The binder covered a surface of Shewanella 5-formyltetrahydrofolate cyclo-ligase formed mainly by two stretches of the target chain. One was a loop bearing histidine, proline, phenylalanine, serine and lysine, and the other a partly helical segment that mixed aliphatic and polar side chains. The binder itself was a 65-residue minibinder with a long N-terminal loop and three helices.

Target sequence: MNRDFIRRHIRQERKSYTQAEQHQLSLIACRHMLAEIQQKNAQTVALYISHDGELATQKLIEALWHIGVKTYLPRIHPFSKGNLLFLHYHAESKMVFNQYGIAEPALSVQDIIPVNKLDMIVTPLVAFDDKGNRMGMGGGYYDRTLCQVIDGKPLAVGFAHDCQQVSQLPVEYWDVPLPIIITPTRRISCI

Starting binder sequence: DEENKPPKPFNISPESLRLLNEVIDRAYDRRESGGMEKYEELVRKLRRAESDEEFKRLMEEFLAQ

The predicted pose of the binder on its target:
């Protein structure tokens, strides 16, 4: 089964939830993710603004702000093609659209956090298996980010619908597996 | 605003990326004493760099301070 077929099938399936179903599943998964963040005592957490049928992240971000956790959002790196830069995200953050039409924080040098200063990266994905293999949209941005992990810091945690699980993913040399994946129904420890 | 423009297709070497990460780490560790301000000044020079060699040189000069 090729990667393009898997991407298309999963994206179609996760977009088939009704608005009410998506809302309820997202709330459940956000509670699980919040519990993980608190259990790990993570103070600096990178995540993303959900789109394309992903589990909604806005309620999670708001909950993190309430308990004093700093949140960071990715943007395309201005100097290194295919890499991400992470910027502090707060109520006054200015958002712009990148070359792909995806919202990202406006570049502010004062908001930059080095990847090694993040406690946790909540990692988007299209598909995963029970070994922690994941498949993204094909740009390799998170693979390049996750290569910077040293001694398990930052901790990468996948955040996905249960329907995004497949039995076995085709693995490429650039894919970086996840140690933990959180869904509405499970916390999967893959290492 | 120049900071909000899409990034230009300028791809630095793996060594230059490693140096940039070292620069960012130092600046961040010194953020209470102006480290991020000094990094911001460097970024203005880096945006004007025309080659990987110039990019690397600017970062090496920063790290030598």
């Amino acid at each position: 089964m090729n990667r393009d077929f898997i991407r298309r099938h999963i994206r179609q399936e996760r977009k088939s939830y009704t608005q009410a179903e998506q809302h309820q599943l997202s709330l459940i998964a956000c509670r699980h993710m919040l519990a993980e963040i608190q259990q790990k005592n993570a103070q600096t957490v990178a995540l993303y603004i959900s789109h394309d049928g992903e589990l909604a992240t806005q309620k999670l971000i708001e909950a993190l702000w309430h308990i004093g956790v700093k949140t960071y959002l990715p943007r395309i790196h201005p100097f290194s093609k295919g890499n991400l830069l992470f910027l502090h995200y707060h109520a006054e953050s200015k958002m712009v659209f990148n070359q792909y039409g995806i919202a990202e924080p406006a570049l502010s040098v004062q908001d930059i956090i080095p990847v090694n200063k993040l406690d946790m990266i909540v990692t988007p994905l299209v598909a995963f298996d029970d070994k922690g293999n994941r498949m993204g949209m094909g740009g390799g941005y998170y693979d390049r980010t996750l290569c910077q992990v040293i001694d398990g810091k930052p901790l990468a945690v996948g955040f996905a619908h249960d329907c995004q699980q497949v039995s076995q993913l085709p693995v490429e040399y650039w894919d970086v597996p996840l140690p933990i994946i959180i869904t509405p129904t499970r916390r999967i420890s893959c290492i | 605003d120049e900071e909000n423009k899409p990034p230009k297709p300028f791809n630095i070497s793996p060594e230059s990326l490693r140096l940039l990460n070292e620069v960012i780490d130092r600046a961040y560790d010194r953020r209470e004493s102006g480290g991020m301000e000094k990094y911001e000044e460097l970024v203005r020079k880096l945006r004007r760099a025309e080659s990987d060699e110039e990019f690397k040189r600017l970062m090496e000069e920063f790290l030598a301070q």

All structures and binding outcomes were computed, and none was tested by experiment.

## Variant 1: R47F

Binder Arg47, in helix 2, rested against target Phe79. Set against the starting design, the R47F variant was predicted to be a far stronger binder. The new ring contacted target Pro78, Phe79 and Leu107, a nonpolar cluster that probably suited it better than a charged side chain. The pose shifted, trading several polar contacts for packing, including binder Ile24 against target Ile112. R47F was carried forward.

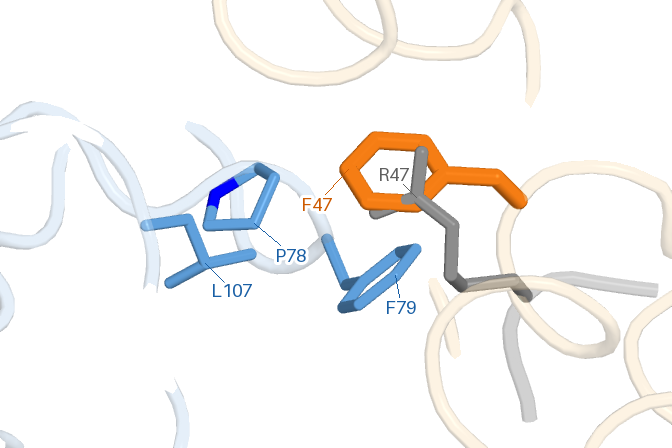
R47F is shown with the old side chain in gray, the new one in orange, and target Pro78, Phe79 and Leu107 in blue. In every panel, a dashed line is a polar contact in that particular model; the text follows the consensus of the predictions, so the two can differ.

## Variant 2: E3F/N4L

In the binder's N-terminal loop, Glu3 grazed target Arg75 and Leu107, while binder Asn4 had no stable partner. No effect on affinity was expected from E3F/N4L relative to the best design so far. Neither hydrophobic replacement settled on the target, and neither was kept.

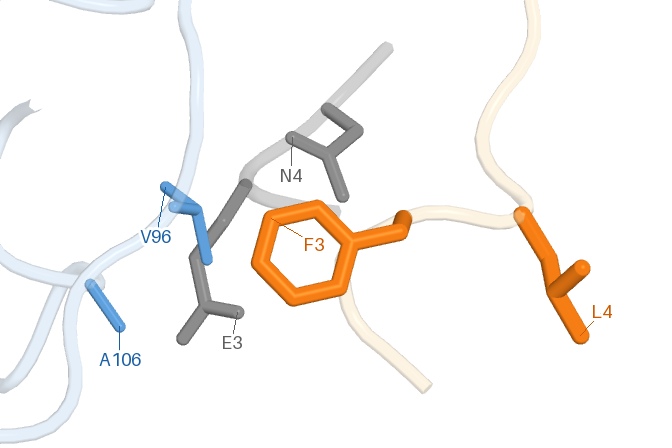
E3F/N4L is shown near target Val96 and Ala106, with the old binder overlaid on the new pose.

## Variant 3: F47H

Binder Phe47 lay against target Pro78, Phe79 and Leu107. F47H was predicted to weaken binding greatly. Histidine retained only target Phe79, and the pose shifted. A smaller, more polar ring apparently could not cover the nonpolar cluster, so phenylalanine stayed.

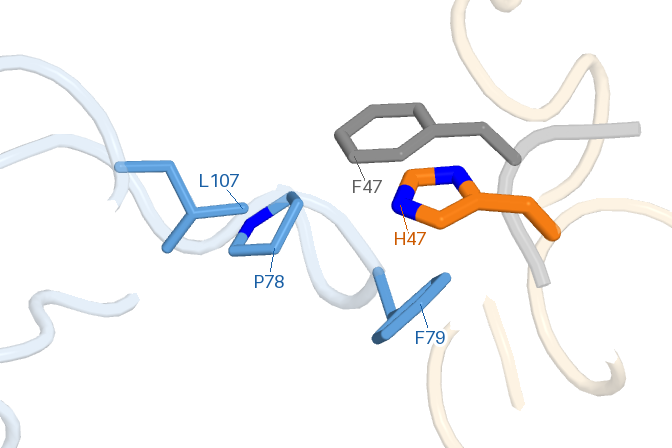
F47H is shown with target Pro78, Phe79 and Leu107.

## Variant 4: N4E

Binder Asn4 made no lasting contact with the target. In the model, the N4E variant looked neither better nor worse than the best design so far. The added negative charge found no steady partner either, and the mutation was set aside.

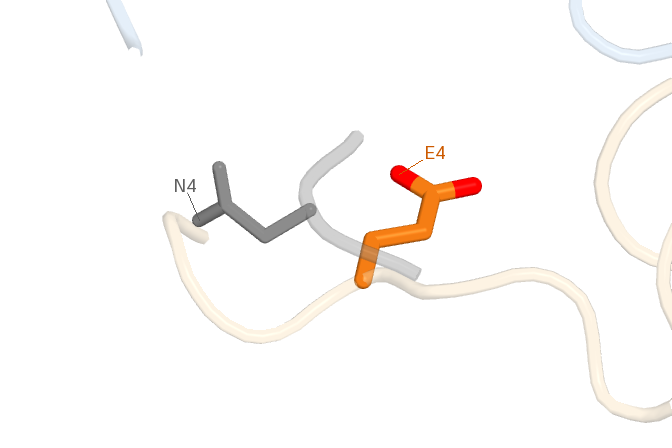
N4E is shown with the old binder overlaid on the new pose and no target residue near enough to draw.

## Variant 5: E3L

Binder Glu3 lay at the edge of target Arg75 and Leu107. The E3L variant, set against the best design so far, was predicted to be an equivalent binder and was not adopted. Leucine formed no persistent contact, suggesting that this end of the loop contributed little.

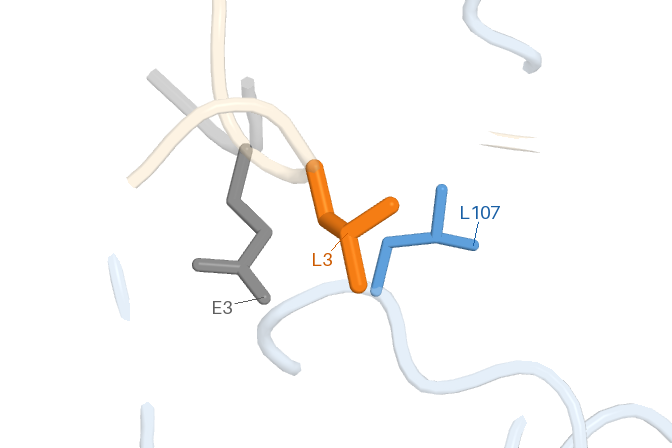
E3L is shown near target Leu107, with the old binder overlaid on the new pose.

## Variant 6: I12W/L20H

Binder Ile12, in the loop, and Leu20, in helix 1, both touched target Phe79. The predicted effect of I12W/L20H on affinity was strongly detrimental. Tryptophan contacted target His77 and Phe79, while the new histidine left Phe79 and hydrogen-bonded to His77. Disturbed aliphatic packing around Phe79 may explain the loss, but the mutations were not tested separately. Both were dropped.

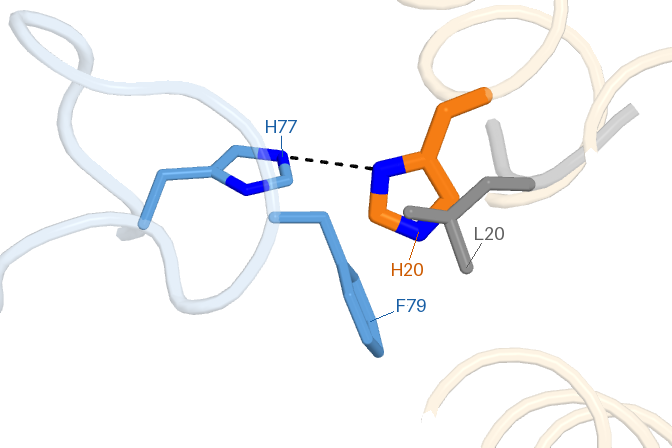
L20H is shown with target His77 and Phe79.

## Variant 7: E3L/P9V

Binder Glu3 brushed target Arg75 and Leu107, and binder Pro9, further along the loop, had no steady contact. The E3L/P9V variant looked like a better binder than the best design so far in the prediction. The leucine only grazed target Leu107 and the valine Phe79, but binder Pro7 now lay against target Pro78 and Phe79, and binder Phe10 against target Lys81. Because E3L alone had been neutral, P9V probably mattered, by itself or together with E3L. Removing proline's backbone constraint may have let the neighboring residues settle. Both mutations were carried forward.

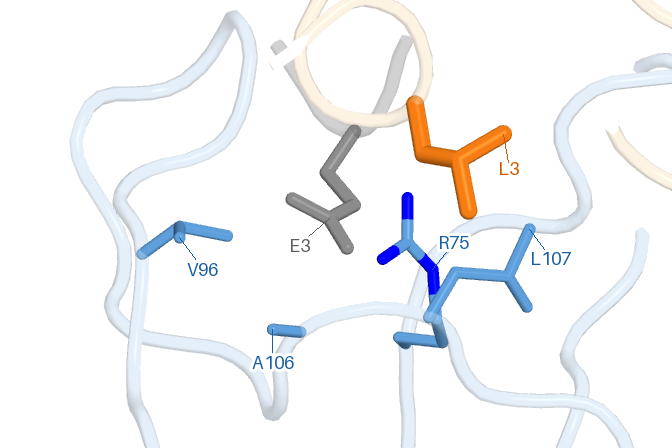
E3L is shown with target Arg75, Val96, Ala106 and Leu107.

## Variant 8: L17F/R30N

In binder helix 1, Leu17 lightly touched target His77 and Ser80, and binder Arg30 had no regular partner. The L17F/R30N variant was computed to bind about as well as the best design so far and was not kept. Phenylalanine packed more fully on the same residues, but binder Glu40 lost its hydrogen bond to the backbone of target Gln110, possibly offsetting that gain.

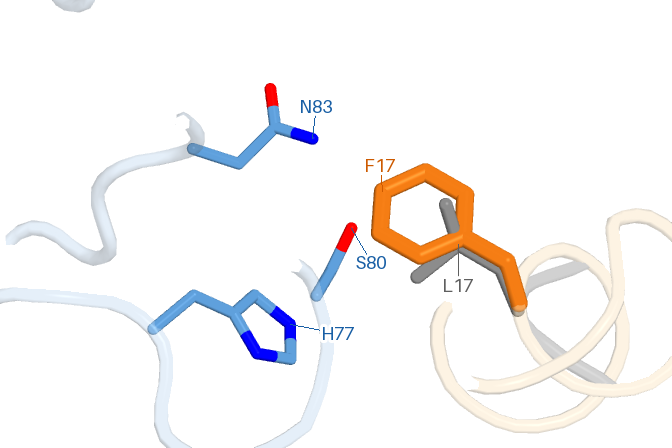
L17F is shown with target His77, Ser80 and Asn83.

## Variant 9: F55D

Binder Phe55 reached from helix 3 to target Phe79. The modelled effect of F55D on affinity was severely detrimental. Aspartate made no stable contact, and target Phe79 also lost its packing with binder Pro7 and its backbone hydrogen bond with binder Asn11. A carboxylate probably disrupted the nonpolar pocket that received this target ring. Phenylalanine was retained.

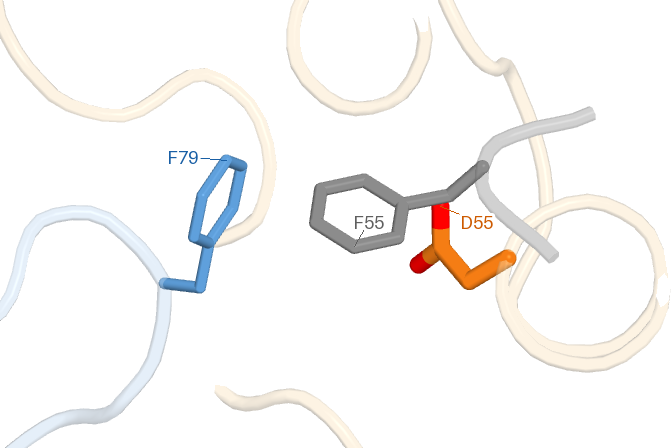
F55D is shown with target Phe79.

## Variant 10: L46I

Binder Leu46, in helix 2, also bordered target Phe79. L46I was predicted to weaken binding and was discarded. Isoleucine no longer held that contact, and binder Phe10 and Asn11 lost interactions with the target loop. Since the two side chains are equal in size and similarly hydrophobic, the position of the branch probably mattered.

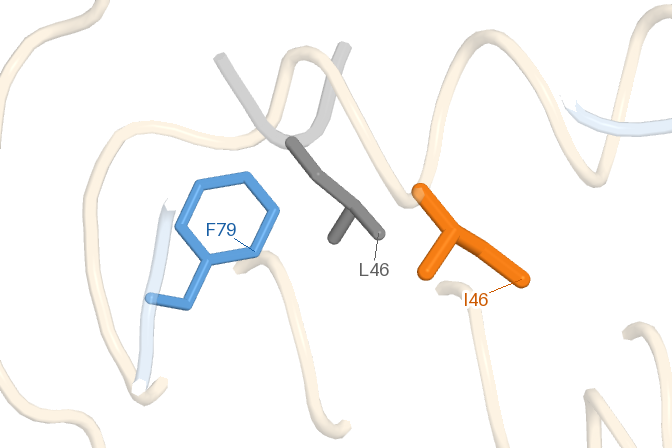
L46I is shown with target Phe79.

## Variant 11: F10E

Binder Phe10, in the loop, leaned on target Lys81. The F10E variant looked like neither a better nor a worse binder in the model and was not adopted. Glutamate only skimmed target Pro78 through Lys81, and binder Asn11 lost its backbone bond to target Phe79. The aromatic contact therefore seemed dispensable.

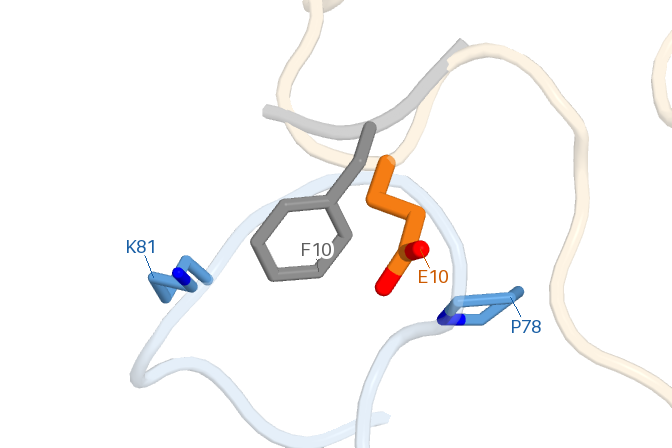
F10E is shown with target Pro78 and Lys81.

## Variant 12: P7F

Binder Pro7, in the loop, sat against target Pro78 and Phe79. Set against the best design so far, the P7F variant was a weaker predicted binder. Phenylalanine spread over target His77, Pro78, Ser80 and Lys81, while binder Phe10 and Asn11 lost contacts. The bulky ring may have gained its surface by displacing the rest of the loop. Proline stayed.

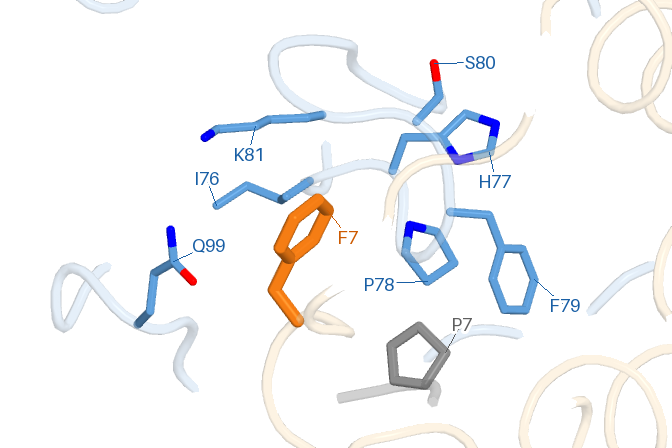
P7F is shown with target His77, Pro78, Phe79, Ser80 and Lys81, with the old binder overlaid on the new pose.

## Variant 13: I24L/Y28E

In helix 1, binder Ile24 contacted target Ile112, and binder Tyr28 spanned target Ile113, Pro114 and Lys117. The expected effect of I24L/Y28E on affinity was strongly detrimental, and the pair was rejected. Leucine preserved the Ile112 contact, whereas glutamate kept only Pro114. Loss of the broad aromatic face was the likelier cause, although neither mutation was isolated.

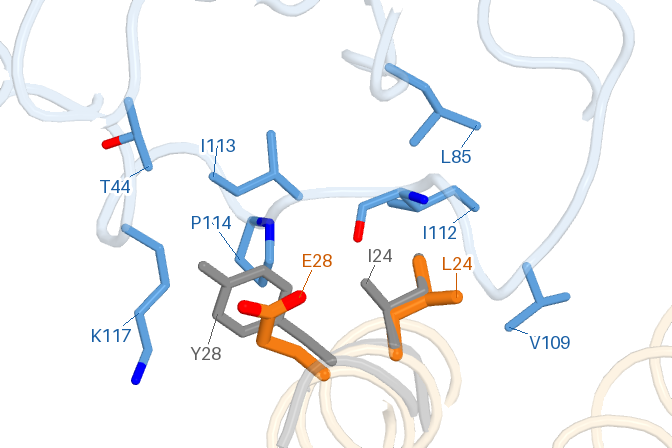
I24L/Y28E is shown with target residues including Ile112, Ile113, Pro114 and Lys117.

## Variant 14: M36Y/E40R

In helix 2, binder Met36 touched target Gln110. Binder Glu40 lay against target Ser108 and Val109, hydrogen-bonding to Ser108 and to the backbone of Val109 and Gln110. M36Y/E40R was predicted to weaken binding. Tyrosine maintained the Gln110 contact, but arginine merely grazed that residue. The lost hydrogen bonds plausibly explained the decline, though a contribution from M36Y could not be excluded. Neither mutation was kept.

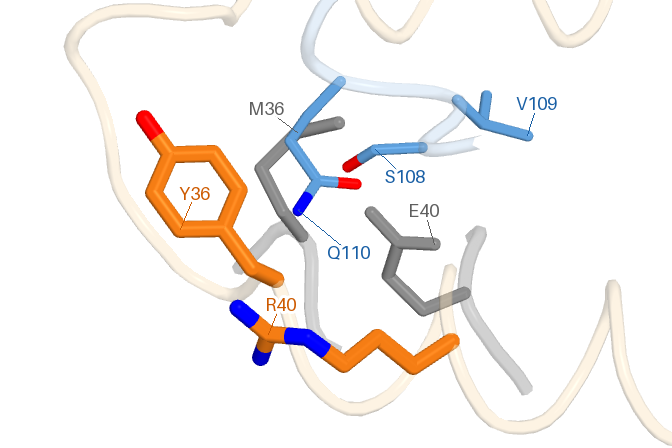
M36Y/E40R is shown with target Ser108, Val109 and Gln110.

## Variant 15: D25T

Binder Asp25, in helix 1, made marginal contact with target Pro114. In predicted binding, the D25T variant looked level with the best design so far and was set aside. Threonine remained peripheral, brushing target Pro114, Asn116 and Lys117, and gains and losses elsewhere appeared to cancel.

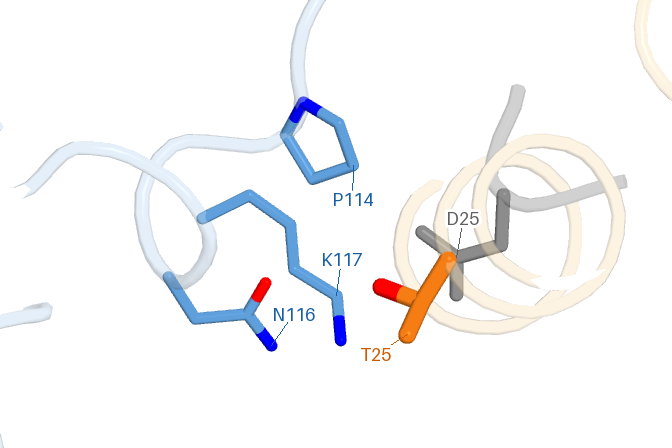
D25T is shown with target Pro114, Asn116 and Lys117.

## Variant 16: E40S

Binder Glu40 was hydrogen-bonded to the target segment from Ser108 to Gln110. The E40S variant was computed to be a weaker binder than the best design so far. Serine still touched target Val109 but made none of those bonds, probably because it was too short and lacked the carboxylate, a good acceptor for backbone amides. Glutamate was retained.

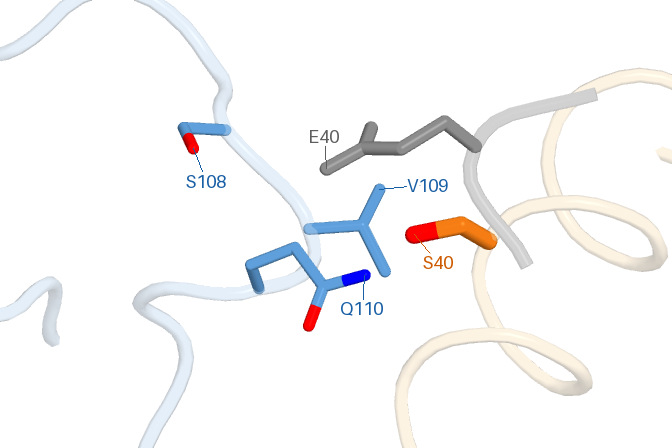
E40S is shown with target Ser108, Val109 and Gln110.

## Variant 17: Y28D

Binder Tyr28 covered target Ile113, Pro114 and Lys117. The predicted effect of Y28D on affinity was severely detrimental. The binder could not be placed reliably, so no new contacts could be assigned. A short, charged side chain presumably could not replace the ring's packing, even with a target lysine nearby. Tyrosine stayed.

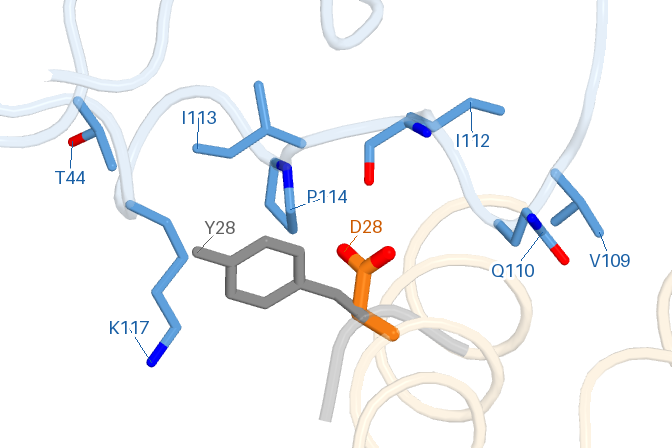
Y28D is overlaid on the earlier design's pose, near target Ile113, Pro114 and Lys117.

## Variant 18: N11Y/Y28L

Binder Asn11, in the loop, shared a backbone hydrogen bond with target Phe79, and both rested on target Lys81 and bonded to its backbone. Binder Tyr28 lay across target Ile113, Pro114 and Lys117. N11Y/Y28L was predicted to weaken binding greatly and was rejected. The pose was too uncertain for contacts to explain the result. It agreed with the other replacements of Tyr28, but either mutation could have been responsible.

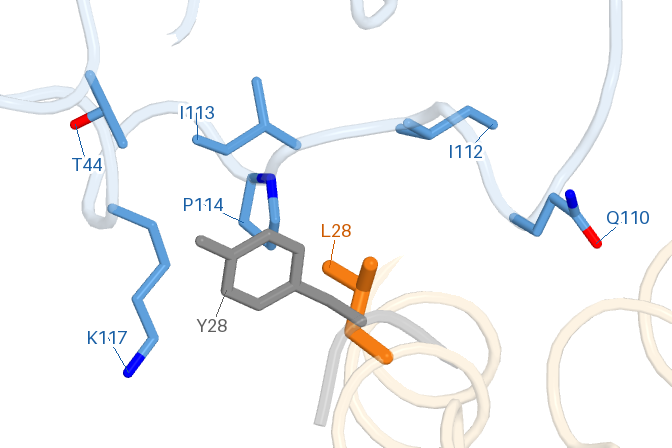
Y28L is overlaid on the earlier design's pose, near target Ile112, Ile113, Pro114 and Lys117.

## Final design and target preferences

The best design overall was variant 7, which carried E3L/P9V/R47F relative to the start. It was predicted to bind far better than the starting design, and its interface was modelled with confidence.

Final binder sequence: DELNKPPKVFNISPESLRLLNEVIDRAYDRRESGGMEKYEELVRKLFRAESDEEFKRLMEEFLAQ

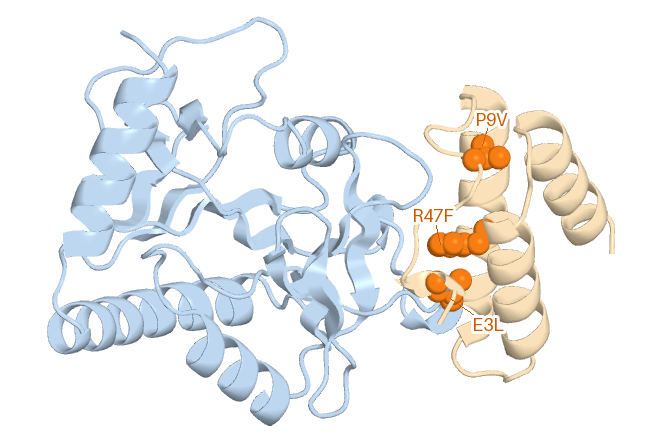
The final complex is shown with the target in pale blue, the binder in pale orange, and side chains that differ from the start as orange spheres.

The predictions favored a closely fitted nonpolar pocket around target Phe79, built from binder Ile12, Leu46, Phe47 and Phe55. Position 47 did best with phenylalanine, which also reached target Pro78 and Leu107, and position 46 preferred leucine to its isomer. On the target's second segment, they favored an aromatic ring at binder position 28, over target Ile113, Pro114 and Lys117, and a glutamate at binder position 40 to accept hydrogen bonds from target Ser108 through Gln110. The binder loop did best with valine at position 9, tested alongside Leu3, and a compact proline at position 7, while binder Asn11 and Ile12 bonded to the target backbone.

The predictions disfavored polar or charged residues in the pocket, extra bulk at binder position 7, and every variant that replaced binder Tyr28 or Glu40. New contacts elsewhere did not compensate: a salt bridge from binder Asp29 to target Lys117 appeared in several variants predicted to bind more weakly. The mutations tried at binder positions 4, 10, 17, 25 and 30, and at position 3 without P9V, made little predicted difference.